# Binder substitutions against an Activator of Hsp90 ATPase homologue 1/2-like protein

The target is an Activator of Hsp90 ATPase homologue 1/2-like C-terminal domain-containing protein from Actinomycetes.

Target sequence: MSPGNVDRVDQDAPQFGEDQRASHGSFALDVTFSAPPERVYAAFAEPELRVRWFRLPGESQTAEHELDFRVGGGETARNLFVSGDIQERLEYRSRFVDLVPARRLVYVYEAHVDGVRRWVSLVTIELTAQDGGTRLDWTEQYTYLVLSGDGMQDTAHLRGGTRLILNGLATVVDPERYRA

Starting minibinder: MTKEEYKEAFIKFILEQVEYVLKYAERKLKKAKDYEEKEDILKSAADEASDLLNYLAAFLRKH

This is the structural model for those sequences.
């Protein structure tokens, strides 16, 4: 096959995502904290708290973060991830759609790697007062625009990464969880 | 850090997170009031650990 005779599904165009069909799905996670809902909510809303548990992979020295916590505002995070010979410029960008203090957050976010939008998600977080603490429910609808693996690996990576982020949140709002 | 050193550190980090999940579940089980609460604790811990281990598996297949 010569380059001048390729079609829209040829090996030159579709291997890296722009011509890939989108892959979508959803997941739901829950976690409980001993902290009250107001404290859990503050960990999302206050930049000084948020950065303690929400950081993109990479060195702290290359991490960038900006938070405008209001409906119509957003959050931007950037970092340079380095692993051996691999370098990736990571970017997270969100826009808040609905914010109900101590009760709910709804936002859309995009994840980019080396300037390429890899996926977009709608996240709904609900906080419920429970037994003197908080139950957090995380629901996410995602659409992958560019896969890194076979789709299943990408989904496991997203769900697992969310668990890691929620473990990080626990270190800020529920430090007794890690008491020896 | 070499590629191999990073990979080993990542594996260790994820396994430590799984360990935290399990230790926390054990502490909650000691305080659980009834069978229903114990089942909820175990299910939640199993789900969380499973997600972390699947995350590790996805990493290892890529690297």
């Amino acid at each position: 096959m010569s380059p001048g005779n390729v079609d829209r599904v040829d090996q030159d165009a579709p291997q890296f995502g722009e011509d890939q069909r989108a892959s979508h799905g959803s997941f739901a996670l829950d976690v409980t904290f001993s902290a009250p809902p107001e404290r859990v909510y503050a960990a999302f809303a206050e930049p000084e708290l948020r950065v303690r548990w929400f950081r993109l992979p990479g060195e702290s020295q290359t991490a960038e973060h900006e938070l405008d916590f209001r409906v119509g505002g957003g959050e931007t995070a950037r970092n340079l991830f380095v692993s051996g010979d691999i370098q990736e410029r990571l970017e997270y960008r969100s826009r808040f759609v609905d914010l109900v203090p101590a009760r709910r957050l709804v936002y859309v976010y995009e994840a980019h790697v080396d300037g390429v939008r890899r996926w977009v998600s709608l996240v709904t977080i609900e906080l419920t007062a429970q037994d003197g603490g908080t139950r957090l429910d995380w629901t996410e609808q995602y659409t992958y625009l560019v896969l890194s693996g076979d789709g299943m690996q990408d989904t496991a990576h997203l769900r697992g990464g969310t668990r890691l982020i929620l473990n990080g949140l626990a270190t800020v709002v529920d430090p007794e969880r890690y008491r020896a | 850090m070499t590629k191999e050193e990073y990979k080993e550190a990542f594996i260790k980090f994820i396994l430590e997170q799984v360990e935290y999940v399990l230790k926390y579940a054990e502490r909650k089980l000691k305080k659980a009031k009834d069978y229903e609460e114990k089942e909820d604790i175990l299910k939640s811990a199993a789900d969380e650990a499973s997600d972390l281990l699947n995350y590790l598996a996805a990493f290892l297949r890529k690297h």

Every structure and every effect on binding described here comes from computation, not from experiment.

## The binder's second helix and N-terminus

Trial 1. What does valine in place of Ala58, in the binder's second helix, do to the starting design?

Prediction: It is expected to help. Ala58 rests against the target's Gln153, while valine keeps that contact and also reaches Ala156. Its extra methyl groups probably fill space against the target helix. This design becomes the reference, the best so far, on which the next trial builds.

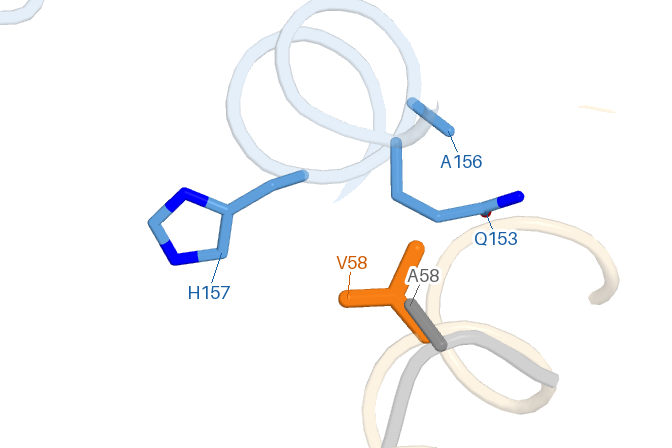
Valine in place of Ala58 beside Gln153, Ala156 and His157, with the old side chain gray, the new one orange and target residues blue. In every panel, a dashed line is a polar contact in that particular model; the discussion ignores those that don't recur across predictions.

Trial 2. How does the reference fare with tyrosine in place of Asp51, in the same helix?

Prediction: It ranks far worse, and no reliable bound arrangement emerges. Asp51 lies against the target's Arg159 and Arg163, forming salt bridges with both. A bulky, neutral ring cannot pair with their positive charges, which likely explains the loss. Asp51 stays.

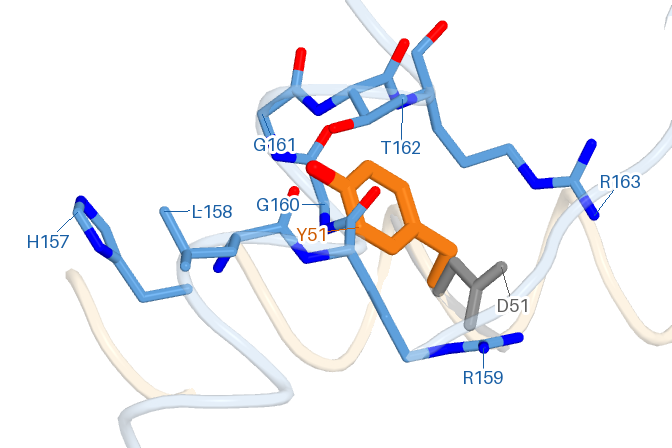
Tyrosine in place of Asp51, overlaid on the earlier design's pose near the target's Arg159, Gly160 and Arg163.

Trial 3. What follows from isoleucine in place of Thr2, in the N-terminal loop, together with lysine in place of Glu48, in the second helix?

Prediction: The pair is predicted to be very harmful, leaving the binder's position uncertain. Thr2 only grazes the target's Ser83 and Gly84, whereas Glu48 lies against Arg163 and forms a salt bridge with Arg177. Repulsion between lysine and those arginines is a plausible cause, but neither substitution is tested alone. Both are dropped.

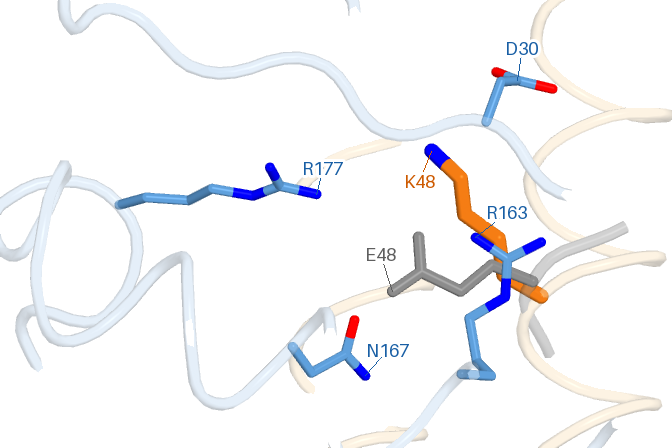
Lysine in place of Glu48, with the target's Asp30, Arg163, Asn167 and Arg177.

Trial 4. What is the effect of proline in place of Asp51?

Prediction: It is expected to hurt badly, and the binder cannot be placed with confidence. Like tyrosine, proline removes the charge that pairs with the target's Arg159 and Arg163. It also lacks a backbone NH and may distort the helix. The reference is unchanged.

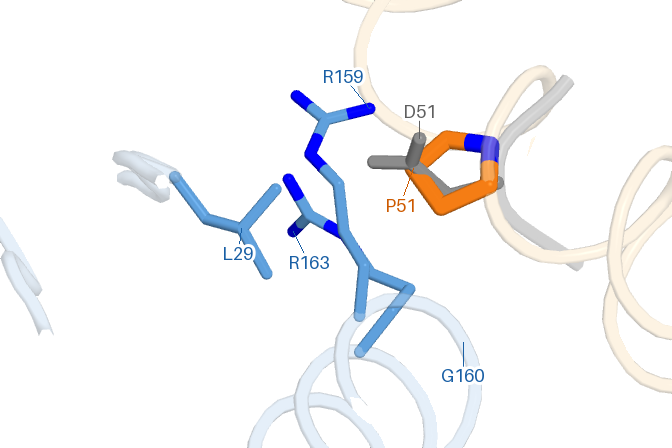
Proline in place of Asp51, near the target's Leu29, Arg159, Gly160 and Arg163.

Trial 5. What happens with glutamate in place of Asp47 and aspartate in place of Glu48, neighbors in the second helix?

Prediction: The design ranks better. Asp48 gives up the salt bridge to the target's Arg177, but forms one with Arg163 and a hydrogen bond with Asn167, which the binder's Gln17 releases. Position 47 moves from brushing Arg163 to sitting near the like-charged Asp30. The contacts favor Asp48 as the explanation, though this trial cannot separate the two. Both enter the reference.

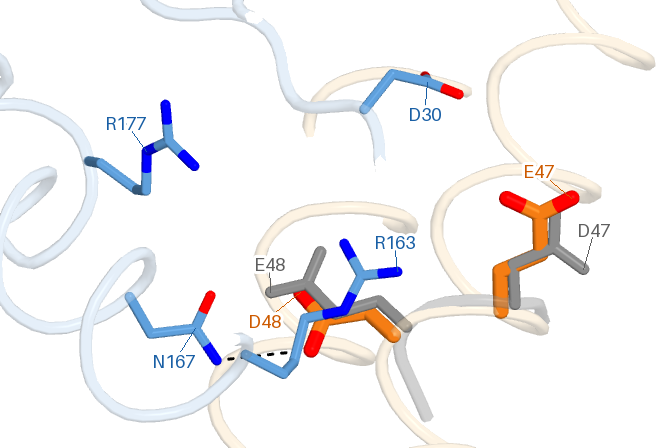
Glutamate in place of Asp47 and aspartate in place of Glu48, with the target's Asp30, Arg163, Asn167 and Arg177.

Trial 6. How does glutamate in place of Tyr55, further along that helix, affect the complex?

Prediction: It is predicted to destabilize the complex severely, with no dependable docking. Tyr55 covers the target's His157, Gly160, Gly161 and Leu164. Glycines leave a helix surface open to a broad ring, and glutamate presumably covers it poorly while bringing a charge that is costly to bury. Tyr55 is retained.

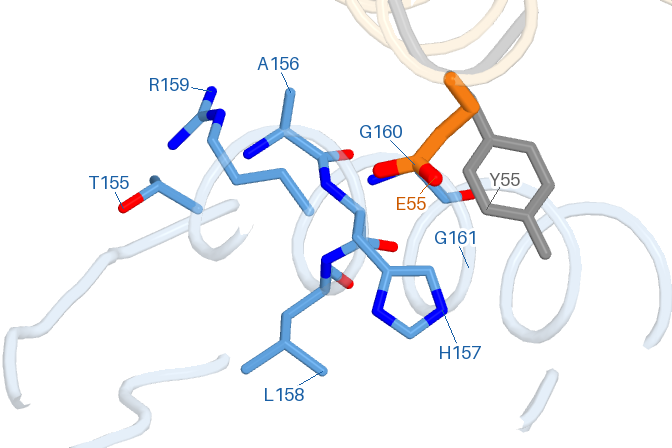
Glutamate in place of Tyr55, overlaid on the earlier design's pose near the target's His157, Gly160 and Gly161.

## Facing the target's Tyr178 and Leu164

Trial 7. What comes of arginine in place of Tyr20, in the binder's first helix?

Prediction: The variant is a better predicted binder. Both side chains lie against the target's Tyr178, and with arginine present the binder's Tyr24 reaches that ring too. Arginine can stack on aromatic rings, and its flexibility may let Tyr24 settle closer. Arg20 joins the reference.

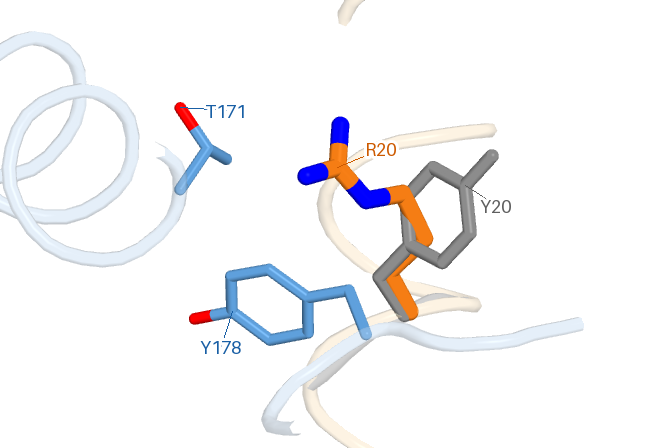
Arginine in place of Tyr20, beside the target's Thr171 and Tyr178.

Trial 8. Does asparagine in place of Gln17, also in the first helix, change the ranking?

Prediction: It ranks about the same. Gln17 only skims the target's Leu164, while the shorter asparagine settles against it, and the binder's Tyr55 regains contact with that leucine. These additions apparently count for little, so Gln17 stays.

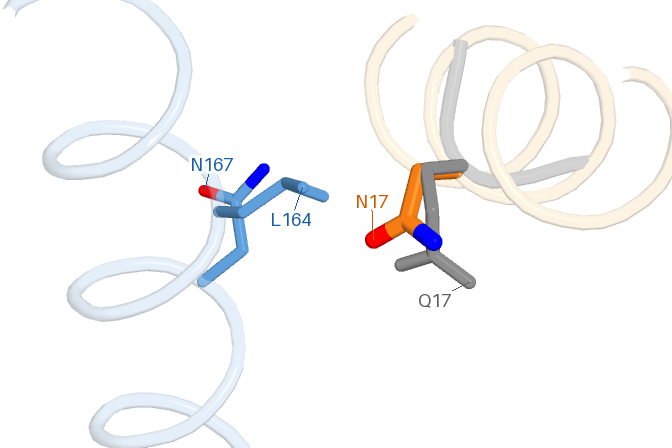
Asparagine in place of Gln17, with the target's Leu164 and Asn167.

## Around the target's His157 and Arg163

Trial 9. What does threonine in place of Val58 do?

Prediction: It is predicted to be harmless, with no clear gain. Valine now touches the target's Gln153, Ala156 and His157. Threonine, similar in size and branching, keeps these contacts and adds a hydrogen bond to His157. Shape seems to matter more here than polarity. The reference keeps valine.

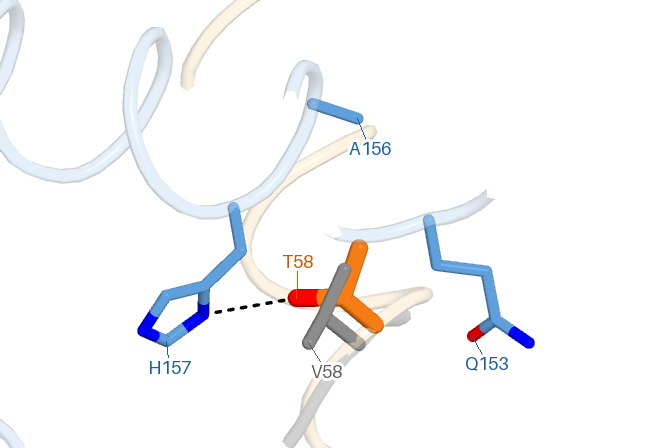
Threonine in place of Val58, against the target's Gln153, Ala156 and His157.

Trial 10. What happens when the original aspartate returns in place of Glu47?

Prediction: The ranking hardly moves. Aspartate is clear of the target's Asp30 and lightly touches Arg163, while the binder's Val58 loses contact with His157. Since either acid serves here, the gain in trial 5 probably comes from Asp48. Glu47 remains.

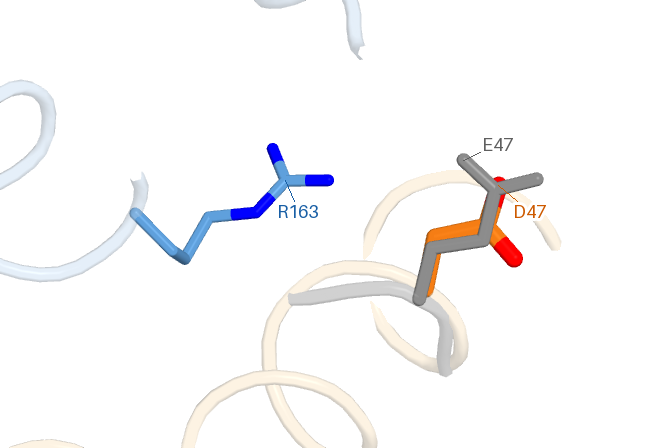
Aspartate in place of Glu47, near the target's Arg163.

Trial 11. How does the design fare with methionine in place of Arg20 and glutamate in place of Asp51?

Prediction: It is a far poorer predicted binder, with no trustworthy model of the complex. In the reference, Arg20 lies on the target's Tyr178 and Asp51 pairs with Arg159 and Arg163. Glutamate keeps the charge but may be too long for those salt bridges, and methionine may suit the ring less well. Either or both could be responsible, and neither is kept.

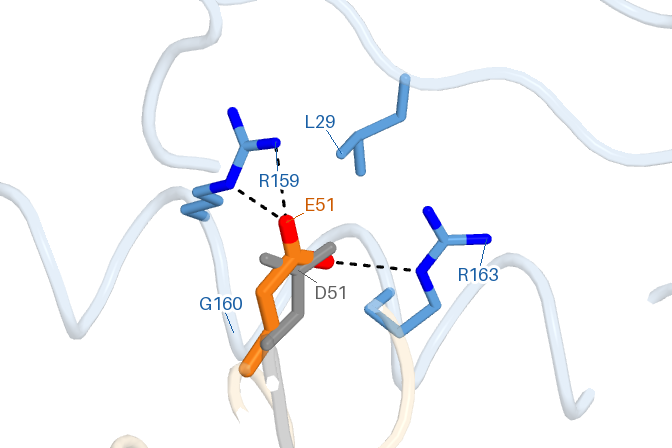
Glutamate in place of Asp51, near the target's Leu29, Arg159, Gly160 and Arg163.

## Along the binder's first helix

Trial 12. What is the effect of valine in place of Tyr6, near the start of the first helix?

Prediction: It is expected neither to help nor to hurt. Valine meets the same target strand residues as tyrosine, Phe81 and Ser83, suggesting that a smaller nonpolar group is enough. Elsewhere, the binder's Arg61 slips off Gln153. The reference keeps Tyr6.

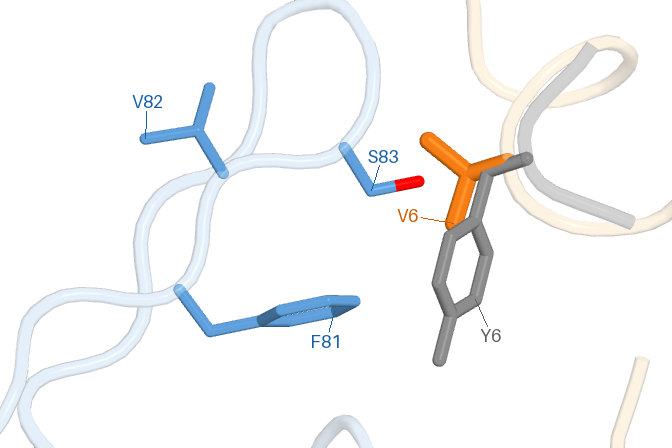
Valine in place of Tyr6, beside the target's Phe81, Val82 and Ser83.

Trial 13. What results from asparagine in place of Gln17 combined with lysine in place of Tyr35, in the second helix?

Prediction: The design ranks level with the reference. Asn17 again sits more closely against the target's Leu164 than glutamine does. Neither tyrosine nor lysine at position 35 has a lasting contact with the target, which fits the lack of effect. Neither substitution is carried forward.

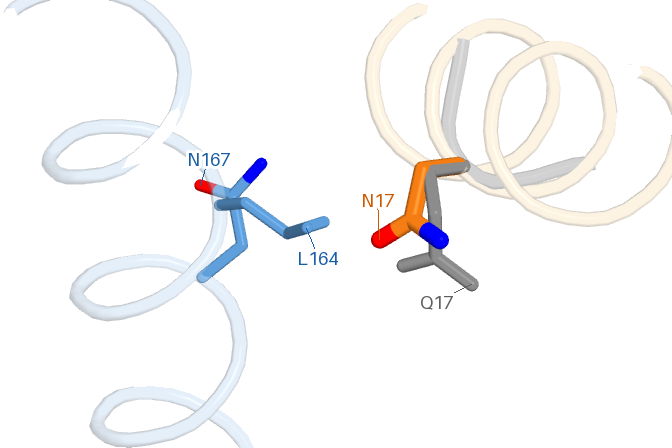
Asparagine in place of Gln17, near the target's Leu164 and Asn167.

Trial 14. How does glutamine in place of Tyr24, in the first helix, affect the complex?

Prediction: It is predicted to destabilize the complex greatly. Tyr24 lies against the target's Arg177 and Tyr178. Glutamine stays on Arg177 and hydrogen-bonds to both its backbone and its side chain, but loses Tyr178. The binder's Tyr55 also picks up Leu164. Exposed hydrogen bonds compete with water and apparently cannot replace the ring's packing, so Tyr24 stays.

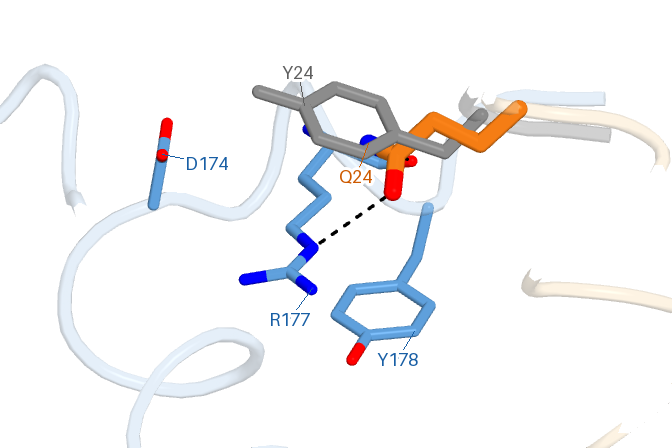
Glutamine in place of Tyr24, with the target's Asp174, Arg177 and Tyr178.

## Across both binder helices

Trial 15. What does valine in place of Tyr55 do?

Prediction: It is expected to hurt. Tyrosine spans the target's His157, Gly160 and Gly161, but valine reaches only Gly160, and the binder's Val58 loses Ala156. Taken with the glutamate result, this suggests that the site needs a broad side chain and that being nonpolar is not enough. Tyr55 is kept.

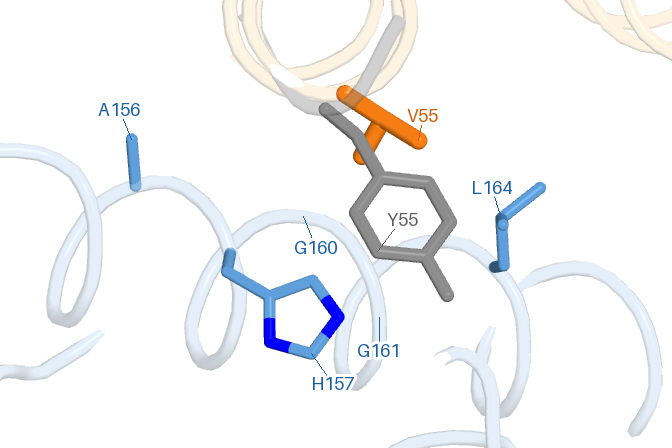
Valine in place of Tyr55, facing the target's Ala156, His157, Gly160, Gly161 and Leu164.

Trial 16. What comes of asparagine in place of Gln17 along with serine in place of Asp34, in the loop between the helices?

Prediction: The pair is predicted to be harmless but no improvement. Asn17 once more firms up the light contact with the target's Leu164, and position 34 makes no consistent contact as either aspartate or serine. The reference stands.

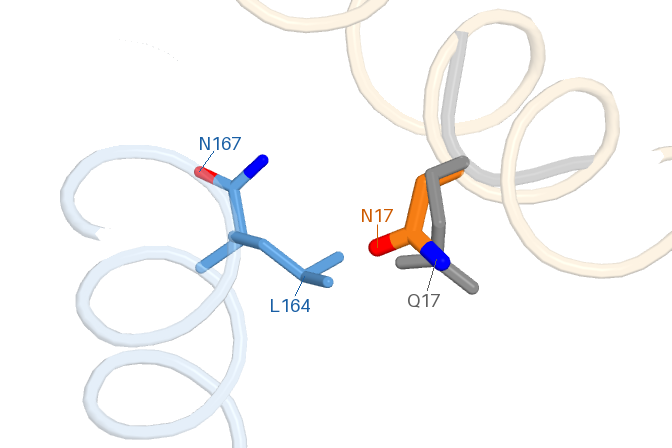
Asparagine in place of Gln17, alongside the target's Leu164 and Asn167.

Trial 17. What happens with aspartate in place of Arg27, in the first helix, and leucine in place of Val58?

Prediction: The design ranks far worse. Arg27 hydrogen-bonds to the backbone of the target's Arg177, despite the like-charged Arg179 nearby, whereas aspartate makes no stable contact. Leucine keeps valine's contacts with Gln153, Ala156 and His157, but the binder's Tyr24 loses Tyr178 and its Arg61 loses Gln153. The lost hydrogen bond, leucine's bulk or both may be at fault. Both substitutions are dropped.

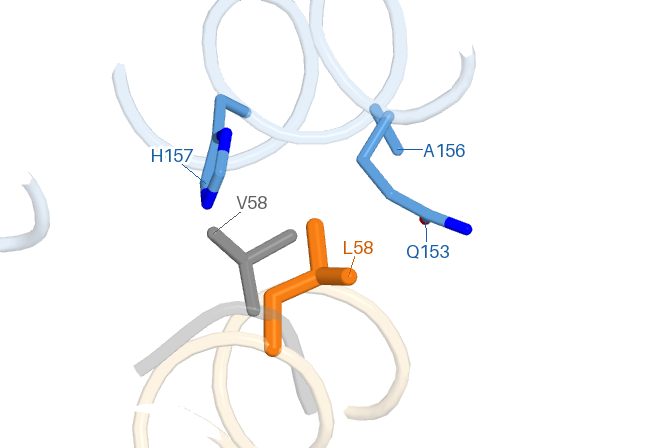
Leucine in place of Val58, against the target's Gln153, Ala156 and His157.

## The interface as a whole

The best design is the reference from trial 7, carrying Arg20, Glu47, Asp48 and Val58. It ranks far better than the starting design, and its interface is predicted with confidence.

Final sequence: MTKEEYKEAFIKFILEQVERVLKYAERKLKKAKDYEEKEDILKSAAEDASDLLNYLAVFLRKH

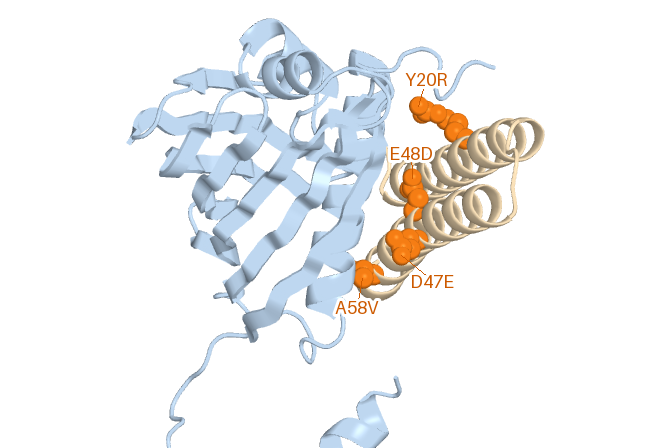
The whole final complex, with the target pale blue, the binder pale orange and the side chains that differ from the start as orange spheres.

Along the target's helix, the predictions favor short acidic side chains at binder positions 48 and 51: Asp48 for Arg163 and Asn167, and Asp51 for Arg159 and Arg163. They also favor a broad ring at 55 over Gly160 and Gly161, and a small branched residue, valine or threonine, at 58. The binder's Phe13, Ile14 and Leu52 pack around the target's Leu164, though no trial varies them.

At the target's C-terminal loop, the favored arrangement has Arg20 and Tyr24 against Tyr178, with Arg27 reaching the backbone of Arg177. Binder positions 6, 17, 34, 35 and 47 tolerate the replacements tried.

The predictions argue against removing the charge at 51 or replacing the ring at 24 or 55 with a smaller side chain, even one that adds hydrogen bonds. Lysine at 48, glutamate at 51, methionine at 20, aspartate at 27 and leucine at 58 also call for caution, although each ranks poorly only as part of a pair.